Interviewer: The target is a DUF5678 domain-containing protein from unclassified Candidatus Bathyarchaeota.

Target sequence: METEMVRSLARDSKWLTENYEKIQNSGNKVVVIKNEEVILETEDYEEMLALLEERNEDPAFLVIEVVPPKDAAFIL

Starting nanobody: QVQLVESGGGLVQPGGSLRLSCAASGFTIENARINWYRQVPGQGLEWVTSIIAGDYTIYADSVKGRFTVSRDNPKSTVSLQMNSLKPEDTGVYYCMALIFLGGFSLHWGQGTQVTVSS

Co-folded model of the target and the binder:
């Protein structure tokens, strides 16, 4: 699949992987990535969704992940 | 191994309903972003809906109010209830997961055909 949407998700997923520890150190749990940049960090899903709507961001192009603090469940 | 398998597609008349399922194995779906896309012949892939951590849902404008996505964590499935179907909803529907297994990666199902026709 080569749509711009899929390409953006793949690129930003790779970027999130490469920057994962830095994001974990922020202490926030919910992150939104766009164009290899964290554009939102919140502790609250409701706040994140409200901010995305306010900013008119298109979720189809965004990596939205829960990034738990260090020592969380992602061992593999 | 990670696997996603769609089912529930078929032929339905305009105004009808279908319920698609995306069965997941090889990972825990509870906090994974699960997405639905559709592909109309001769066109690119169109995003339909996503369910994200905390079971929050996001819909494309073209399907809001007609489609509902939900997750059943014990059964490792995500369902897409499609109501008030229109001919323009015809396409191959794919589920996709963005998951962390030593890094974030995209995983796709094989697709299920939905045809809305008189």
């Amino acid at each position: 699949m080569e749509t711009e949407m899929v390409r953006s998700l793949a690129r930003d997923s790779k970027w999130l992987t490469e920057n994962y520890e830095k994001i974990q150190n922020s202490g926030n749990k919910v992150v939104v990535i766009k164009n290899e940049e964290v554009i939102l960090e919140t502790e609250d899903y409701e706040e994140m969704l409200a901010l995305l709507e306010e900013r008119n961001e298109d979720p189809a192009f965004l990596v939205i992940e829960v990034v738990p603090p260090k020592d969380a469940a992602f061992i593999l | 191994q990670v696997q996603l398998v769609e089912s529930g597609g078929g032929l339905v008349q305009p105004g009808g309903s279908l319920r698609l399922s995306c069965a997941a194995s090889g990972f825990t779906i509870e906090n994974a972003r699960i997405n639905w896309y559709r592909q109309v012949p001769g066109q690119g892939l169109e995003w339909v809906t996503s369910i994200i951590a905390g079971d929050y849902t996001i819909y494309a404008d073209s399907v809001k109010g007609r489609f509902t996505v939900s997750r059943d964590n014990p059964k490792s499935t995500v369902s897409l209830q499609m109501n008030s179907l229109k001919p323009e909803d015809t396409g191959v529907y794919y589920c996709m997961a963005l998951i962390f297994l030593g890094g974030f990666s995209l995983h796709w199902g094989q697709g299920t055909q939905v045809t809305v026709s008189s």

All structures and binding effects here are computational predictions, with no experimental measurements behind them.

Numbering each chain sequentially, what does the nanobody replacement L98W do?

Designer: L98, in CDR3, rests against the target's V63 and E65. With tryptophan, predicted binding is reduced. No reliable pose emerges, perhaps because the double ring is too bulky here.

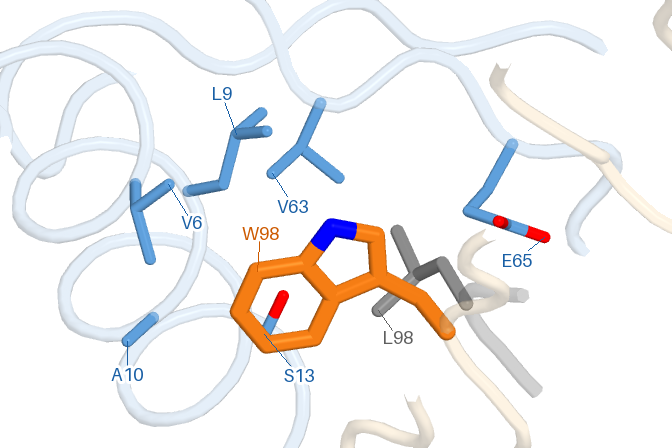
L98W overlaid on the baseline pose near target L9, V63 and E65, with the old side chain gray, the new one orange and target residues blue. Each close-up shows one of several predicted models, with close polar atoms joined by dashes; only those that persist from model to model count as bonds in the text.

Interviewer: What about I58E?

Designer: I58, in CDR2, touches the target's L49 and P59. This design comes out behind in the prediction, with an uncertain pose. Burying a charge against nonpolar residues is probably costly.

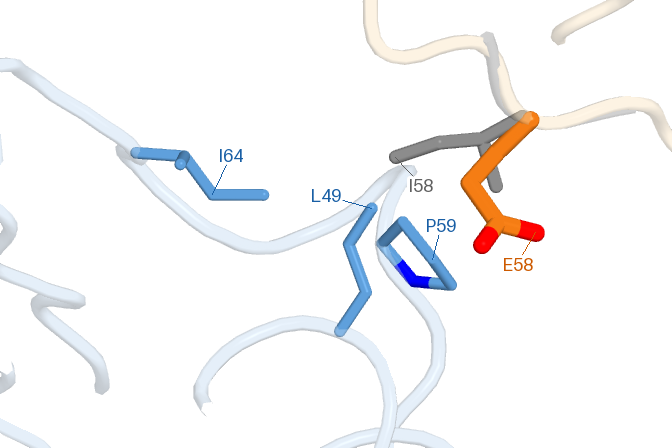
I58E overlaid on the baseline pose, with target L49, P59 and I64.

Interviewer: And I58F?

Designer: Starting from the same isoleucine against L49 and P59, the modelled interface improves, making this the baseline. Phenylalanine keeps both partners and may cover them more fully. Elsewhere, nanobody R33 gains a hydrogen bond to the backbone of target A60, and nanobody Y37 reaches target V6.

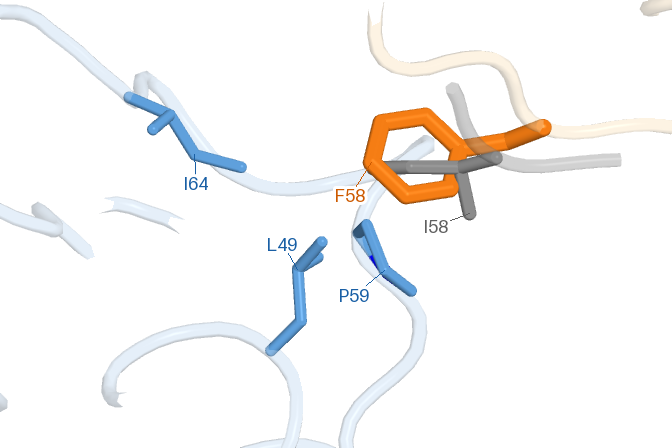
I58F beside target L49, P59 and I64.

Interviewer: How does L98I fare?

Designer: The leucine now touches target V63. The predicted effect is positive, and the replacement stays. Isoleucine meets target L9 instead, while nanobody F58 adds target I64 and the bond to A60 disappears. Branching nearer the backbone may suit the helix carrying L9.

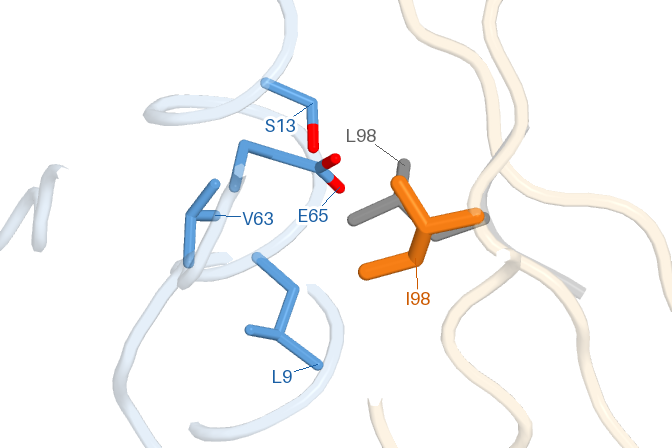
L98I among target L9, S13, V63 and E65.

Interviewer: What happens with F58G?

Designer: F58 lies against target L49, P59 and I64. With glycine, the nanobody is much less likely to bind, by the model. It finds no dependable pose, presumably because removing the side chain leaves that hydrophobic patch unfilled.

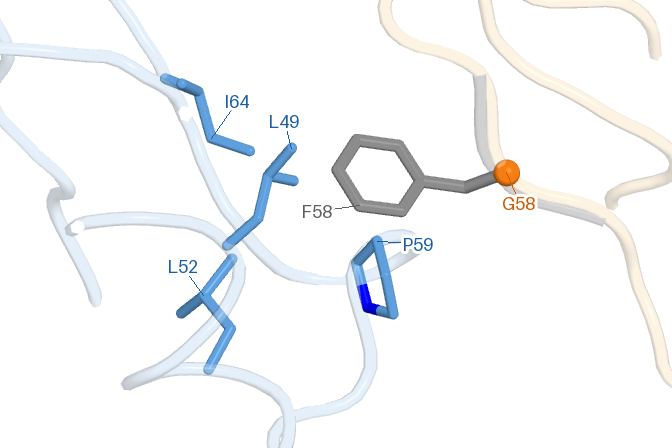
F58G overlaid on the baseline pose, with target L49, P59 and I64.

Interviewer: And F104Y+L106T?

Designer: Both sit in CDR3. F104 touches target S13, L16, Y20 and E65, and its backbone hydrogen-bonds to T17; L106 covers target L9 and A10. The modelled interface deteriorates. Tyrosine shifts to target A10, S13 and K14, and threonine makes no lasting contact. Lost hydrophobic coverage may be responsible, but neither replacement is isolated.

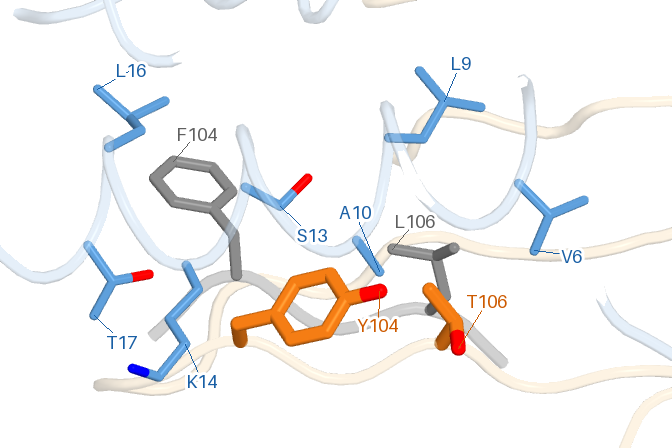
F104Y+L106T along target L9, A10, S13, K14 and T17.

Interviewer: What about I98V+F104P?

Designer: I98 touches target L9, and F104 has the contacts just described. Predicted binding is sharply reduced, with no trustworthy pose. Valine is shorter, while proline removes the ring and constrains the loop; either could contribute.

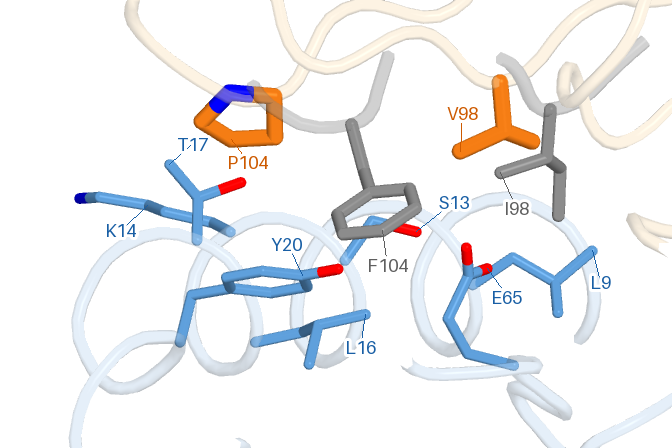
I98V+F104P near target L9, S13, L16, T17 and Y20.

Interviewer: How does R33A+G102K do?

Designer: R33, in CDR1, hydrogen-bonds to the target backbone at P59 and L62, while G102 in CDR3 only grazes target T17. The predicted effect is strongly negative, and the pose is unresolved. Alanine cannot make those bonds, though losing glycine's flexibility could also matter.

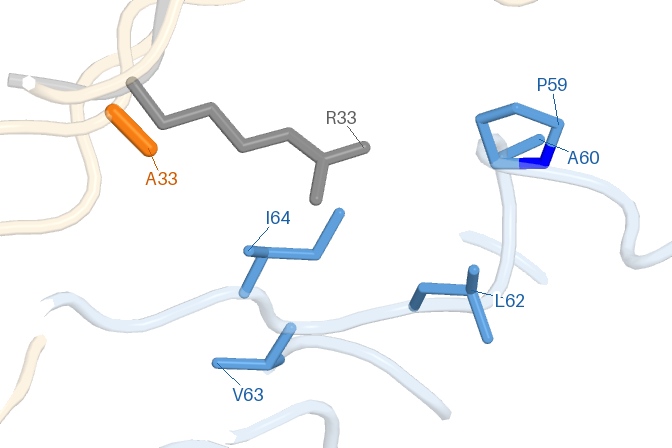
R33A beside target P59, A60 and L62.

Interviewer: And F58V?

Designer: The ring again starts against target L49, P59 and I64. This design comes out far behind in the prediction, without a convincing pose. Valine is hydrophobic but probably too short to reach the patch.

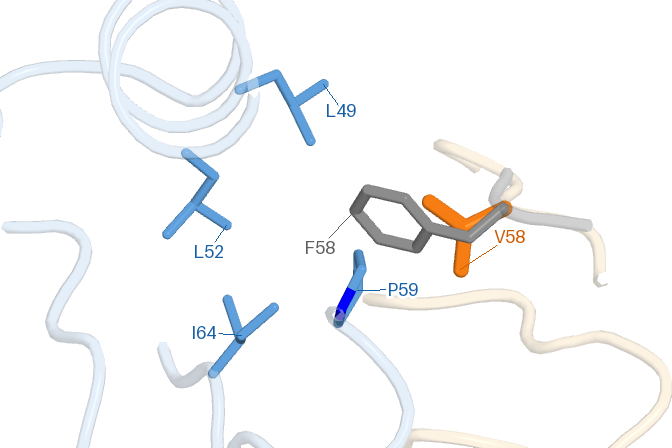
F58V beside target L49, P59 and I64.

Interviewer: What does E30S+F100R do?

Designer: Neither E30 in CDR1 nor F100 in CDR3 touches the target consistently. Predicted binding is improved, and both enter the baseline. R100 forms a salt bridge with target E65 and lies against S13 and L16. Nanobody F104 trades target L16, T17 and Y20 for A10 and K14, and nanobody W47 reaches target P59. S30 still makes no steady contact, so the charge pair is a plausible explanation, though arginine is not tested alone.

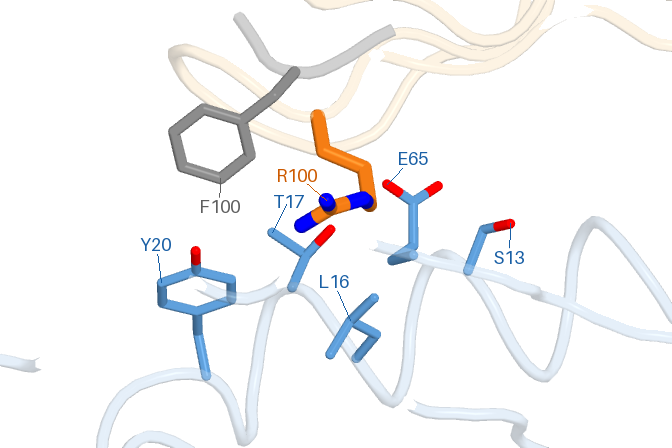
F100R among target S13, L16, Y20 and E65.

Interviewer: What about R33Y?

Designer: The arginine bonds to the target backbone at P59 and L62. With tyrosine, the design is less likely to bind, by the model. Y33 bonds to the backbone at L62 and I64 and leans on I64, while nanobody L45 gains target M5. The contacts don't clearly explain the decline, though arginine's charge may suit backbone carbonyls better.

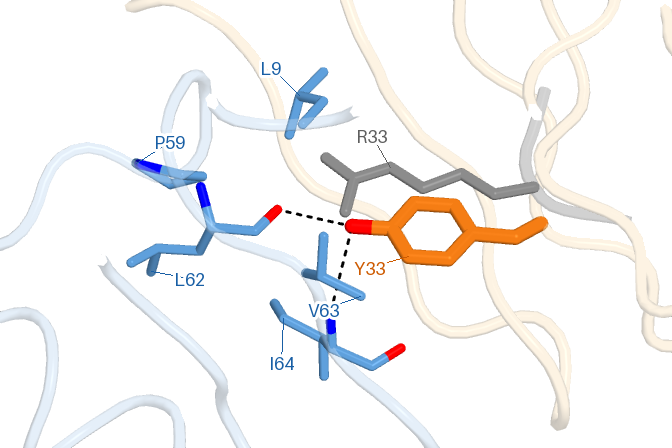
R33Y beside target P59, L62 and I64.

Interviewer: And Y56F?

Designer: Y56, in CDR2, sits against target Y45 and V66. Predicted binding is essentially unchanged, so the baseline keeps tyrosine. Phenylalanine holds the same partners, suggesting that the hydroxyl adds little.

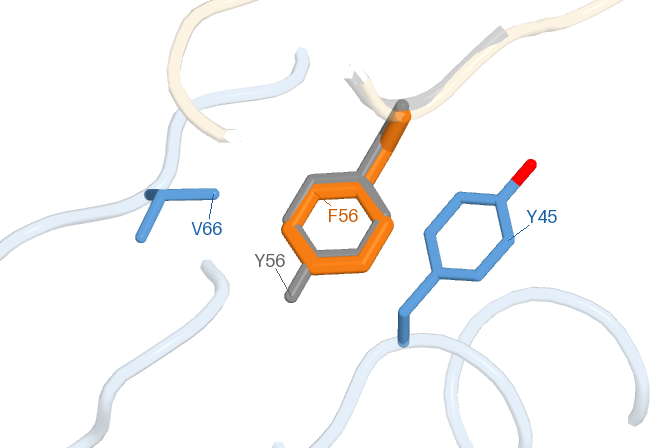
Y56F with target Y45 and V66.

Interviewer: How about Y56V+G103Y?

Designer: Y56 has those same partners, and G103 in CDR3 just brushes target T17. The predicted effect is negative. V56 keeps Y45 but loses V66, and Y103 still hardly reaches T17. The backbone hydrogen bond to target Y45 moves from nanobody T57 to A53, and nanobody I52 replaces F58 against Y45. Nanobody R100 loses target L16. Removing the ring may unsettle CDR2, but the effects cannot be separated.

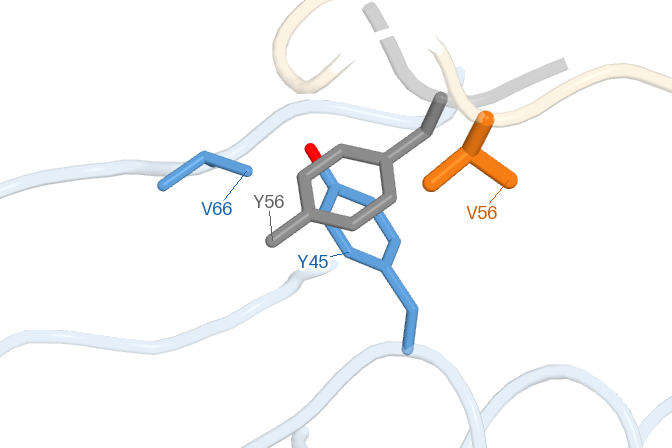
Y56V with target Y45 and V66.

Interviewer: What happens with R100N+L106R?

Designer: R100 pairs with target E65 and touches S13 and L16, while L106 rests on target A10. The modelled interface deteriorates severely, leaving no credible pose. Asparagine cannot form the salt bridge, and the new arginine brings charge to a nonpolar contact; either or both may be responsible.

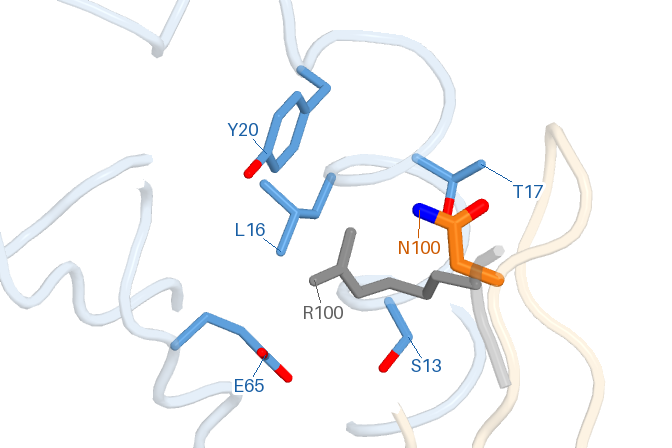
R100N overlaid on the baseline pose, with target S13, L16 and E65.

Interviewer: And I98S?

Designer: I98 contacts target L9. Serine comes out behind in the prediction. It scarcely reaches L9, nanobody R33 loses its bond to target P59, and R100 moves from target L16 to T17. A small polar side chain probably leaves this spot underfilled.

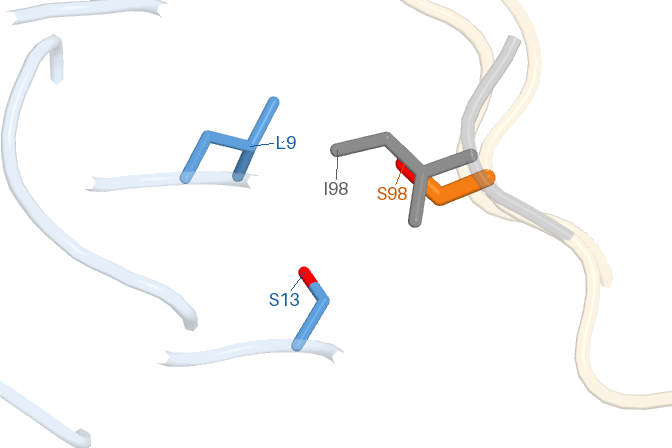
I98S near target L9 and S13.

Interviewer: What about D55G+Y56V?

Designer: D55, in CDR2, has no regular target partner, and Y56 touches target Y45 and V66. Predicted binding is reduced. G55 makes no steady contact either, and V56 swaps V66 for target L49. Again the backbone bond to Y45 passes from nanobody T57 to A53, F58 leaves Y45, and R100 loses target L16. The repeated pattern points toward valine, although it never appears alone.

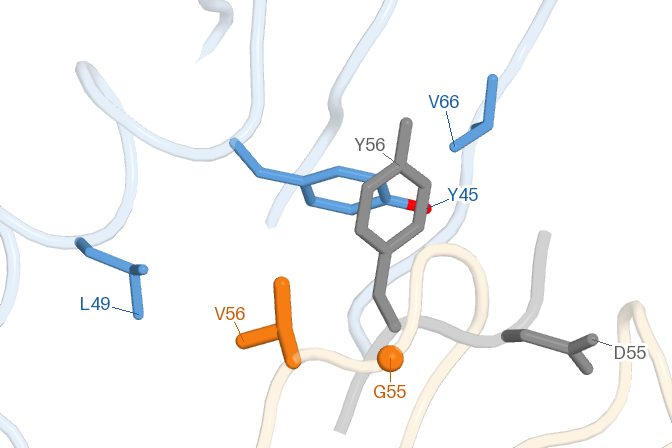
D55G+Y56V near target Y45, L49 and V66.

Interviewer: How does I52R fare?

Designer: I52, in CDR2, lies against I64 on a target strand. Arginine makes the design far less likely to bind, by the model, and no firm pose appears. A long, charged side chain probably fits this hydrophobic contact poorly.

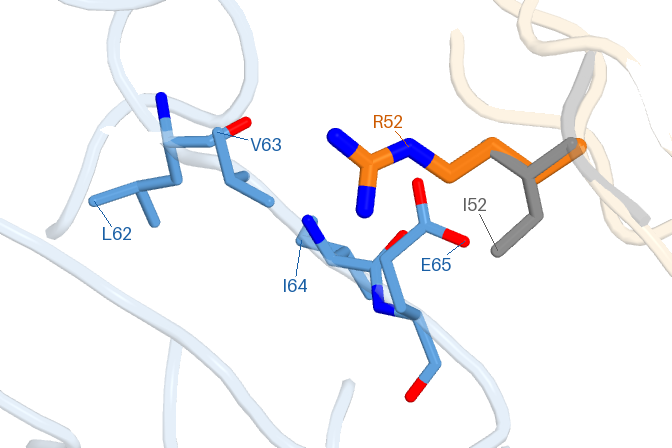
I52R overlaid on the baseline pose, with target L62, V63, I64 and E65.

Interviewer: And F58L?

Designer: In this baseline, F58 touches target Y45, M48, L49, P59 and I64. The predicted effect is positive, so leucine is kept. It retains only I64, and nanobody R33 loses its bond to target P59. The contacts don't explain the gain; leucine may have enough reach while fitting more easily than a ring.

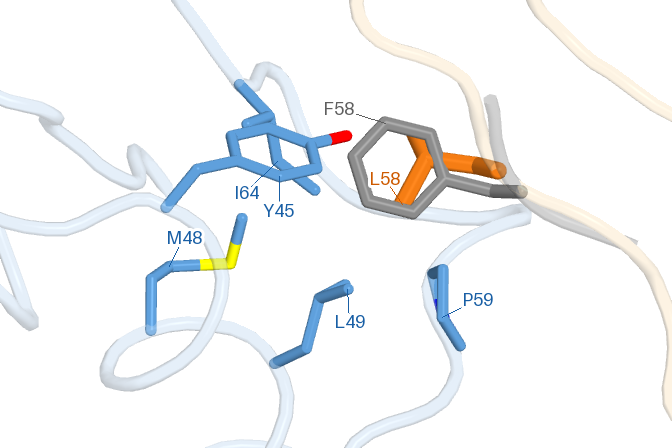
F58L among target Y45, M48, L49, P59 and I64.

Interviewer: Which design is best overall?

Designer: The one carrying E30S+I58L+L98I+F100R. It comes out far ahead of the start in the prediction, with a confidently modelled interface.

Final nanobody: QVQLVESGGGLVQPGGSLRLSCAASGFTISNARINWYRQVPGQGLEWVTSIIAGDYTLYADSVKGRFTVSRDNPKSTVSLQMNSLKPEDTGVYYCMAIIRLGGFSLHWGQGTQVTVSS

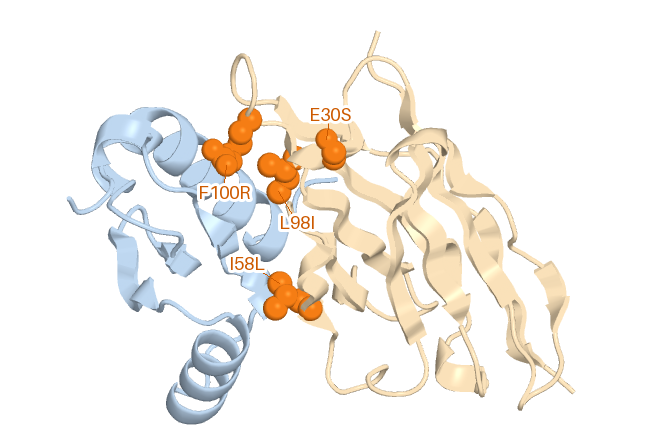
The final complex, with the target pale blue, the nanobody pale orange and side chains that differ from the start as orange spheres.

Interviewer: What does this target want from a binder?

Designer: The predictions favor hydrophobic side chains of suitable size, supported by well-placed arginines. Target I64 is met by nanobody I52 and L58. Position 58 does best with leucine, and phenylalanine beats isoleucine there. Position 98 favors isoleucine against target L9, and position 56 accepts either tyrosine or phenylalanine against target Y45 and V66.

R33 is preferred for bonding to the target backbone at L62. R100 beside target E65 and the hydrophobic F104 and L106 along the target helix also look useful, though that evidence comes from paired replacements. The nanobody's framework residues Y37, L45, W47, Y94 and W108 cover the target's N-terminal stretch, P59 and A60, but are never varied.

The predictions argue against arginine at 52, glutamate, glycine or valine at 58, tryptophan or serine at 98, and tyrosine at 33. More tentatively, they discourage giving up the rings at 56 and 104 or putting polar side chains at 106.